The target was 6-carboxy-5,6,7,8-tetrahydropterin synthase from Candidatus Cloacimonadota: MYYLSVSDTFSAAHRLCGYEGACSNLHGHNWKVRVGLKTDTLDGIGMAMDFGIIKTILKGILDKFDHAYLNEVACLNGMNPTSENLAKFIYELMDKELVNQPAQIFEVEICESDRSSVVYRHA

The starting binder was an antibody Fv: VH: QVQLQQWGAGLLKPSETLSLTCAVYGGSLSGDLWSWIRQPPGKGLEWIGEIEQSGYAPYNPSLKSRVTMSVDTSKNQFSLKVSSVTAADTAVYFCARLDIKRAAIDVWGKGTTVTVSS VL: QSVLTQPPSASGTPGQRVSISCSGSSSNFGSSVVWWYQQLPGTAPKLLIFFNKKRPSGVPDRFSGSKSGTSASLAISGLRSEDEADYYCAAVDEDDSTVVFGTGTKVTVL

Predicted complex (target, then binder):
Amino acid sequence: MYYLSVSDTFSAAHRLCGYEGACSNLHGHNWKVRVGLKTDTLDGIGMAMDFGIIKTILKGILDKFDHAYLNEVACLNGMNPTSENLAKFIYELMDKELVNQPAQIFEVEICESDRSSVVYRHA
Amino acid sequence: QVQLQQWGAGLLKPSETLSLTCAVYGGSLSGDLWSWIRQPPGKGLEWIGEIEQSGYAPYNPSLKSRVTMSVDTSKNQFSLKVSSVTAADTAVYFCARLDIKRAAIDVWGKGTTVTVSS
Amino acid sequence: QSVLTQPPSASGTPGQRVSISCSGSSSNFGSSVVWWYQQLPGTAPKLLIFFNKKRPSGVPDRFSGSKSGTSASLAISGLRSEDEADYYCAAVDEDDSTVVFGTGTKVTVL
Repeated sequence: MYYLSVSDTFSAAHRLCGYEGACSNLHGHNWKVRVGLKTDTLDGIGMAMDFGIIKTILKGILDKFDHAYLNEVACLNGMNPTSENLAKFIYELMDKELVNQPAQIFEVEICESDRSSVVYRHA
Repeated sequence: QVQLQQWGAGLLKPSETLSLTCAVYGGSLSGDLWSWIRQPPGKGLEWIGEIEQSGYAPYNPSLKSRVTMSVDTSKNQFSLKVSSVTAADTAVYFCARLDIKRAAIDVWGKGTTVTVSS
Repeated sequence: QSVLTQPPSASGTPGQRVSISCSGSSSNFGSSVVWWYQQLPGTAPKLLIFFNKKRPSGVPDRFSGSKSGTSASLAISGLRSEDEADYYCAAVDEDDSTVVFGTGTKVTVL
């Protein structure tokens, strides 16, 4: 089994709101996103998948969030923009974009800060 | 375009309460956040706090015990009170809009000079 | 509390490039986006840059921003006499979620 990893960033703002309408302060973050892919196959020259393809797909996904207020991004459809929810959403978009590719998504890691991260893996 | 007009008493004695009001034109209070920032003479900018239409208002921790912000939705205004003022509260006070989509303070009032006399 | 540090002054002649640094601690500002403001004498600040490098409409492209780690920079290319002003960075302190303005830089056009 071969494991590939690609990272990229986006800058966005969000607020996290609870049941009683209380919200955190508006925060602007530079988010770091790492996608993990896997395959057990190599091509004729011994490559699992072109990293350029993975980078292009990831950038296309992250451009939806870049320089935006995540609470009002249309494709998130009102989802509370927690690191957990973003990780799962990005996973699902990567999975869809990789349908015709030899490697498959197995995890997404999102770092909101240097001190904390969330990893989503589909069971 | 959103424009801000601010007013309030500019000369105070120690222990009095500073009270400033900011009116919003060309937009409504809903959807954005509304901030107060001050600048002592010859010094830099200090964020005081922000408020949303619901009345939720986070404040600078160093000022929190003396600061209250409020909104008046019917007049499209928001206000600042700073209790127990001293000479250290002498500054130009700005109201401002924090545009939530840019996550940035992007529209500023012209400022109100506040002097706390001895 | 936490501080965003800028040089107190910077200078250049017309047409030159001037850069202003803004630095904070990795524990407080490592992941924060940075804003930049211009304050002409006797006026309110004006937003120049948001999301580290984005310009609002009406801000000339000779103003540019960047961020690497805990350090951010504003660059003014093609310096003009009207650029003589105070410049402030700003960010959110990640520990207490407050807006912090930088110490400020006076730009002089020689």

The site combined target strands, carrying Ser11 to Ala13, Arg15 and His27 to Asn30, with loops carrying Asn25, Leu26, His67 to Tyr69, Glu72 and Glu112 to Arg115. Target residues appear without a prefix, while H: and L: mark the binder's heavy and light chains, each numbered sequentially. All structures and binding outcomes were predictions from a modeled interface, not measurements.

## Candidate 1

L:Asn52, which hydrogen-bonded to Ser11 and Asn30 from CDR-L2, was changed to Pro. The calculation disfavored it. No reliable binding pose emerged, plausibly because proline cannot replace the amide's hydrogen bonds and also restricts the backbone.

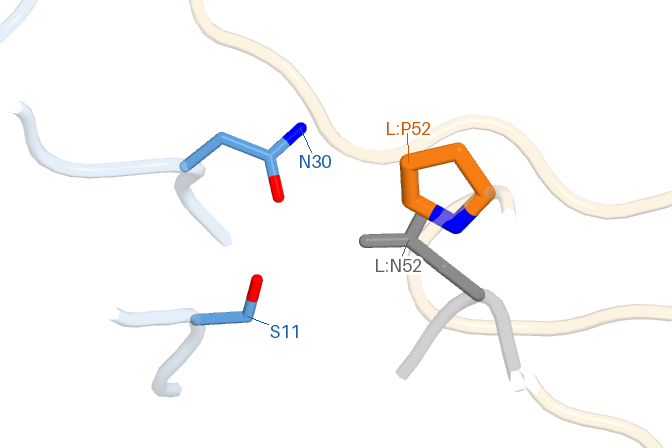
L:Asn52 to Pro beside Ser11 and Asn30, with the old side chain gray, the new one orange and target residues blue. Dashes in these pictures mark polar contacts in a single prediction; the discussion ignores those that don't recur across predictions.

## Candidate 2

The neighboring L:Phe51, which lay against Ser11, Ala12, Ala13 and His67, became Asn. The result was a predicted loss. The complex could not be modeled confidently; a small polar amide was probably a poor substitute for the ring's broad face.

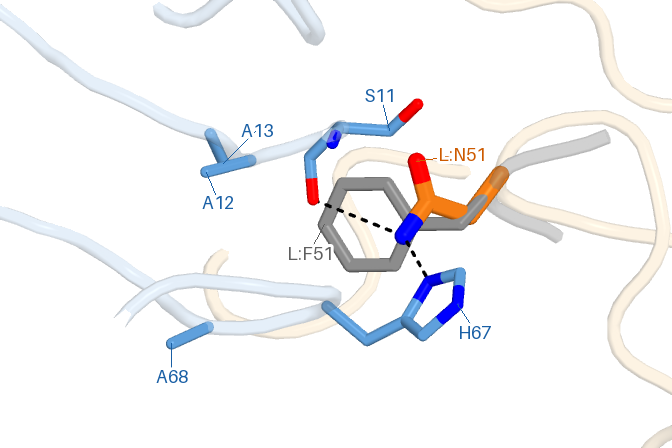
L:Phe51 to Asn, with Ser11, Ala12, Ala13 and His67.

## Candidate 3

This candidate paired L:Val33 to Ile in CDR-L1 with L:Ser97 to Gly in CDR-L3. The valine had contacted Gly28 and His29, bonding backbone to backbone with Gly28; the serine had hydrogen-bonded to Asn25 and His27.

The prediction was essentially unchanged, and neither change was kept. Isoleucine added packing with Ser11 and Ala12 but lost the Gly28 bond, while glycine retained only the backbone bond to Asn25. These effects may have canceled.

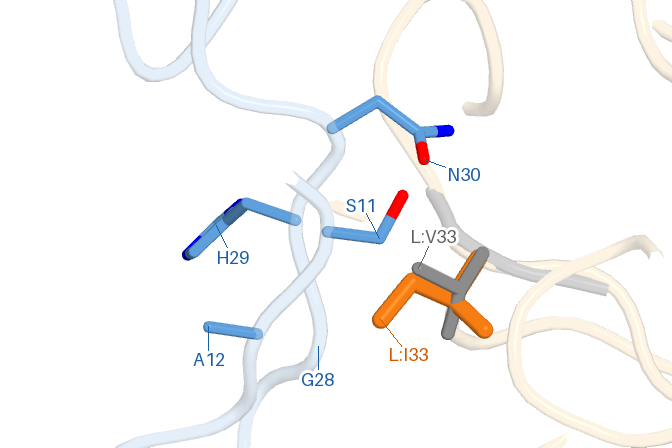
L:Val33 to Ile, with Ser11, Ala12, Gly28 and His29.

## Candidate 4

L:Glu94 in CDR-L3, which only grazed Ser113, was changed to Arg. It came out about level in the prediction and was set aside. Arginine met His29 and formed a salt bridge with Glu112, perhaps just repaying the cost of desolvating and ordering a long charged side chain.

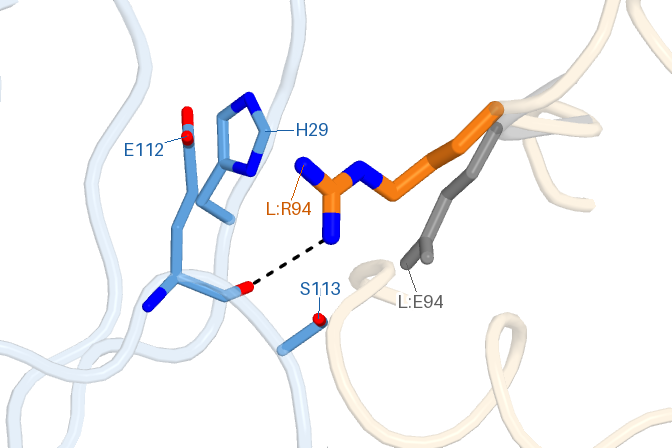
L:Glu94 to Arg, with His29, Glu112 and Ser113.

## Candidate 5

In CDR-L1, L:Gly30, in marginal contact with Asp114, became His. The calculation showed no clear preference, so glycine stayed. Histidine rested against Asp114 and hydrogen-bonded to it, but that bond may merely have replaced one with water.

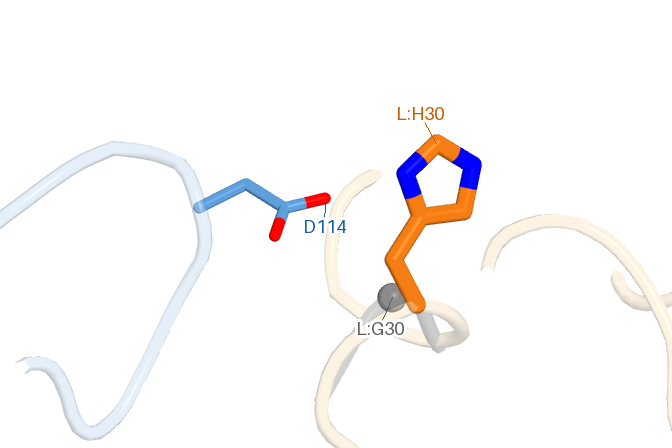
L:Gly30 to His beside Asp114.

## Candidate 6

H:Ile100, which packed against Leu26 and Tyr69 from CDR-H3, was changed to Pro. This brought a predicted gain and entered the working design. Proline touched the same partners, so the contacts did not explain the result. Its ring may have steadied the loop while preserving nonpolar packing.

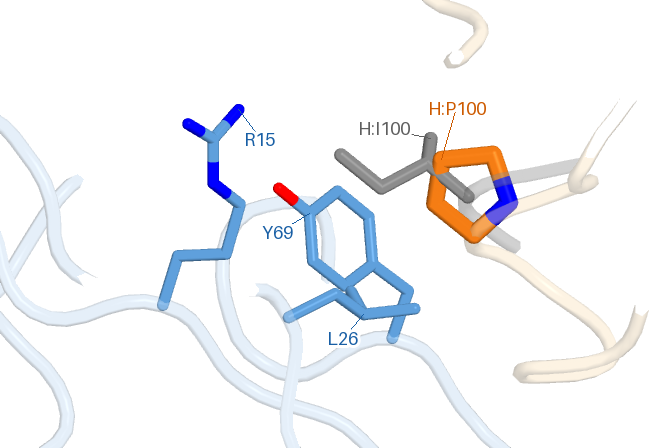
H:Ile100 to Pro, with Arg15, Leu26 and Tyr69.

## Candidate 7

L:Val92 to Leu and L:Ser97 to Gly came together in CDR-L3. The valine had scarcely reached Leu26, while the serine had packed against and hydrogen-bonded to Asn25 and His27.

The pair came out ahead in the prediction, and both were kept. Leucine nestled against Leu26 and His27, glycine made only faint contact, and backbone hydrogen bonds appeared from L:Glu94 to His27 and L:Asp96 to Asn25. Longer hydrophobic reach and a resettled loop may both have helped; neither change could be credited alone.

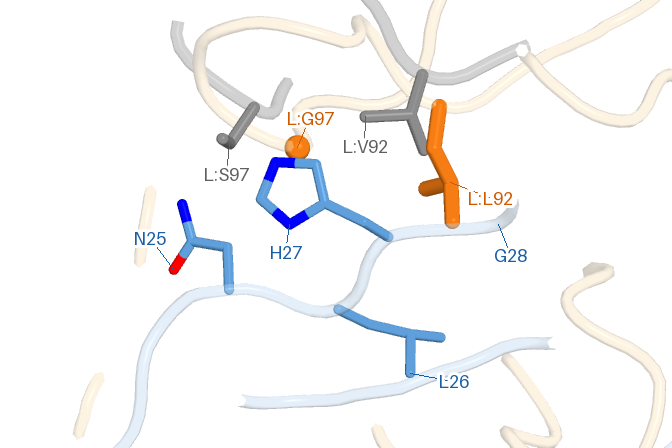
L:Val92 to Leu and L:Ser97 to Gly, with Asn25, Leu26 and His27.

## Candidate 8

H:Leu98 in CDR-H3, which just brushed Leu26, became Ile. A large predicted loss followed. Isoleucine's own contact was equally slight, but the H:Lys101 salt bridge with Glu72 and the L:Leu92 packing against Leu26 disappeared, and hydrogen bonds shifted elsewhere. Branching nearer the backbone may have displaced neighboring residues.

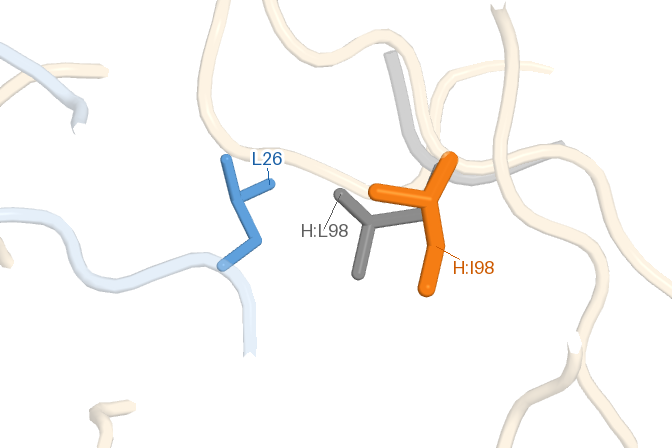
H:Leu98 to Ile beside Leu26.

## Candidate 9

L:Asn52, the hydrogen-bond partner of Ser11 and Asn30, was changed to Asp. It came out behind in the prediction. Aspartate held Asn30 but lost Ser11, suggesting that matching the shape was insufficient without the neutral amide's hydrogen-bond donor.

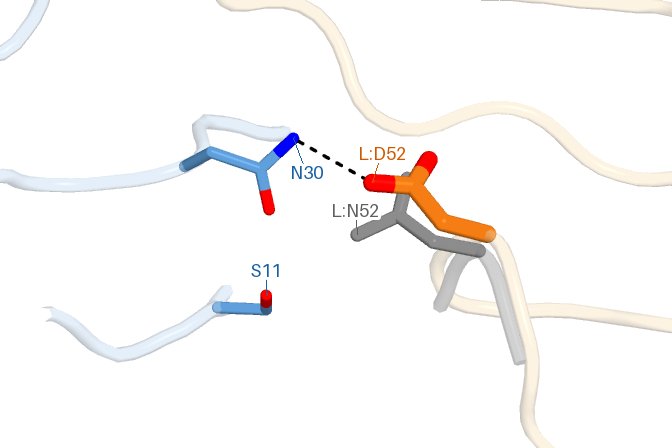
L:Asn52 to Asp, with Ser11 and Asn30.

## Candidate 10

L:Phe51, resting on Ser11, Ala12 and His67 in the working design, became Ile. This was strongly disfavored by the calculation. The binder's placement became uncertain, suggesting that hydrophobicity alone could not replace a flat aromatic ring.

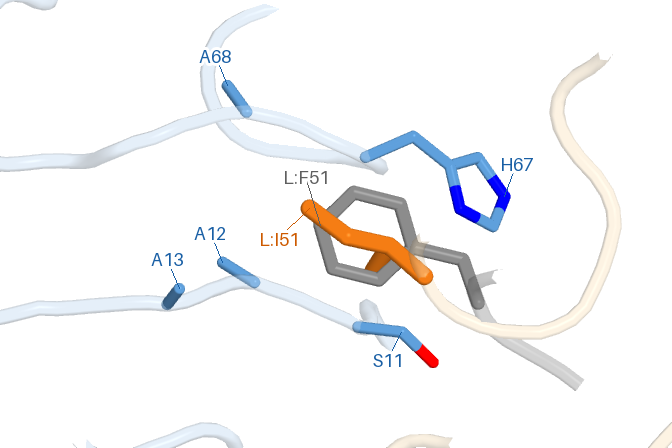
L:Phe51 to Ile, with Ser11, Ala12 and His67.

## Candidate 11

L:Phe51 to Gly altered the same contact with Ser11, Ala12 and His67. The predicted loss was large. Again there was no dependable pose, presumably because removing the side chain left this patch uncovered.

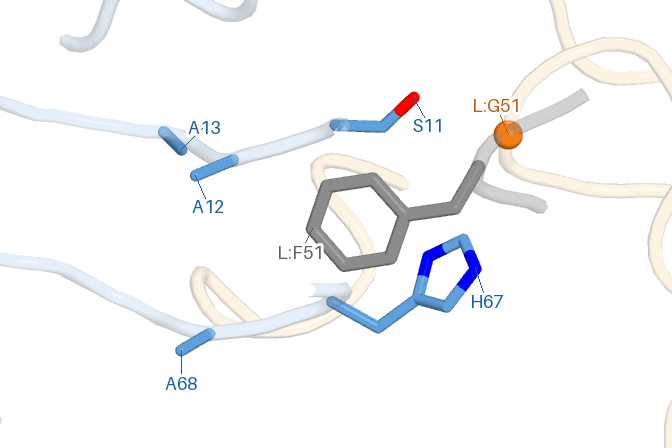
L:Phe51 to Gly, with Ser11, Ala12 and His67.

## Candidate 12

L:Glu94 to Arg returned, this time with the glutamate's backbone hydrogen-bonded to His27. Previously neutral, the change now gave a predicted loss. Arginine bridged to Glu112 and contacted His29 and Ser113, but the His27 bond vanished, as did a bond from L:Ser31 to the Asp114 backbone. The altered loop apparently had more to lose.

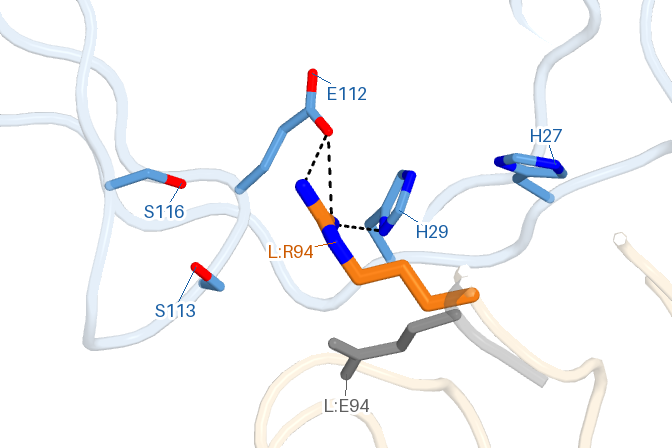
L:Glu94 to Arg, with His27, His29, Glu112 and Ser113.

## Candidate 13

L:Gly97, in light contact with Asn25, Leu26 and His27, became Phe. It fell far behind in the prediction. Phenylalanine packed against Asn25 and His27 and made a backbone bond to Asn25, yet H:Leu33 and H:Pro100 lost their packing with Leu26, and L:Ser31 its Asp114 bond. The bulky ring probably wedged the surfaces apart.

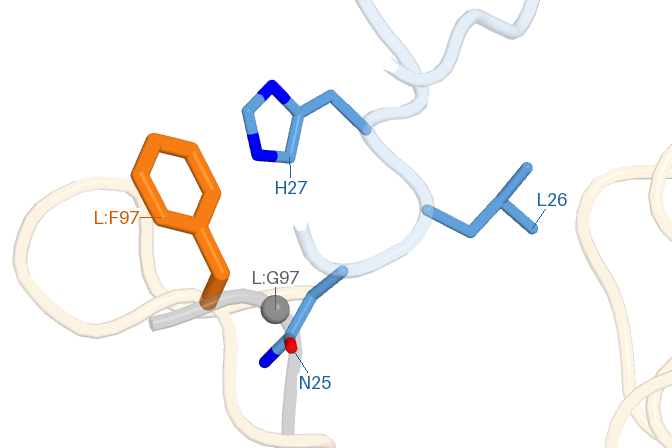
L:Gly97 to Phe, with Asn25, Leu26 and His27.

## Candidate 14

L:Asp96 in CDR-L3, whose backbone hydrogen-bonded to Asn25, was changed to Thr. The change was disfavored by the calculation. Threonine hardly reached Asn25, and although L:Gly97 gained a bond there, L:Glu94 lost its bond to His27 and L:Ser31 its bond to Asp114. The branched side chain may have reshaped the loop.

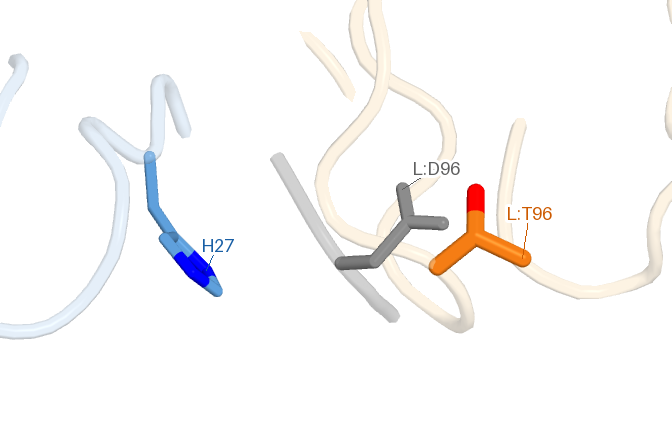
L:Asp96 to Thr, shown with His27.

## Candidate 15

L:Thr98 in CDR-L3, which had no consistent target contact, became Leu. The calculation favored it, and it joined the working design. Leucine only skimmed Asn25, L:Asp95 replaced L:Glu94 in backbone bonding to His27, and L:Ser31 lost its Asp114 bond. These contacts offered no clear explanation, though an indirect effect on loop shape was possible.

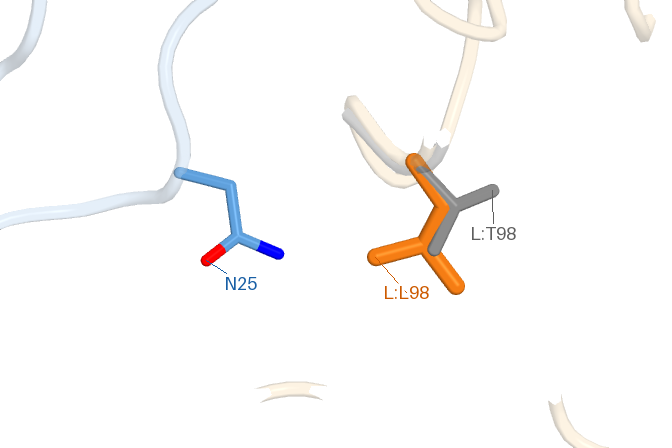
L:Thr98 to Leu beside Asn25.

## Candidate 16

L:Asn52, still bonded to Ser11 and Asn30, was changed to Thr. This produced a large predicted loss. Threonine bonded to neither and only grazed Asn30, probably lacking the reach to span them.

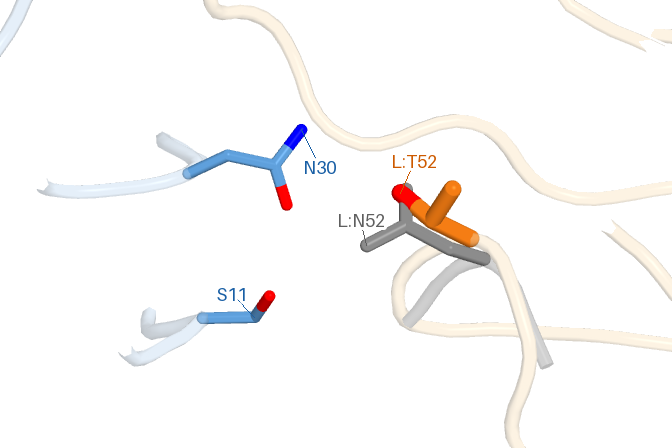
L:Asn52 to Thr, with Ser11 and Asn30.

## The resulting design

Candidate 15 was the best overall, far ahead of the start in the prediction. It carried H:Ile100 to Pro, L:Val92 to Leu, L:Ser97 to Gly and L:Thr98 to Leu.

Its sequence was: VH: QVQLQQWGAGLLKPSETLSLTCAVYGGSLSGDLWSWIRQPPGKGLEWIGEIEQSGYAPYNPSLKSRVTMSVDTSKNQFSLKVSSVTAADTAVYFCARLDPKRAAIDVWGKGTTVTVSS VL: QSVLTQPPSASGTPGQRVSISCSGSSSNFGSSVVWWYQQLPGTAPKLLIFFNKKRPSGVPDRFSGSKSGTSASLAISGLRSEDEADYYCAALDEDDGLVVFGTGTKVTVL

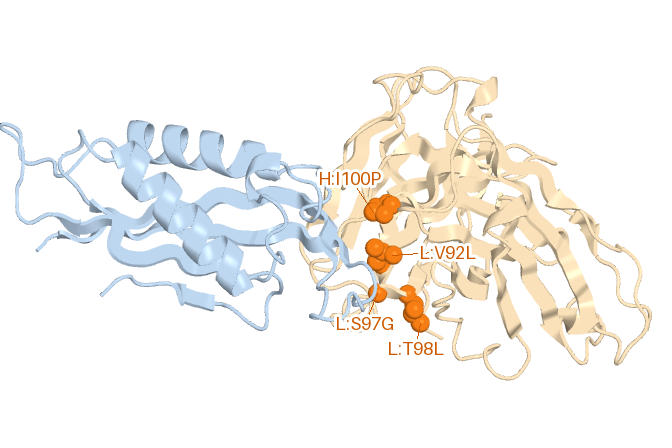
The final complex, with the target pale blue, the binder pale orange and side chains differing from the start as orange spheres.

## What the predictions favored

Along the target's strands, the predictions favored an aromatic ring at L:51 against Ser11, Ala12 and nearby His67, and an amide at L:52 linking Ser11 and Asn30. The backbone of L:Ser31 through L:Val33 held Asn30 and Gly28. Around Leu26, the preferred design used nonpolar side chains: H:Leu33, H:Pro100 and L:Leu92. Complementary charges paired H:Glu52 with Arg15, H:Lys101 with Glu72 and L:Asp95 with Arg115.

Residues with little direct contact mattered too, with leucine favored at both H:98 and L:98. The calculations argued against replacing L:Phe51 or L:Asn52, placing a bulky ring at L:97, or introducing beta-branching at H:98 or L:96. Added polar contacts at L:30 and L:94 brought no predicted gain, so a new contact was best judged alongside whatever it displaced.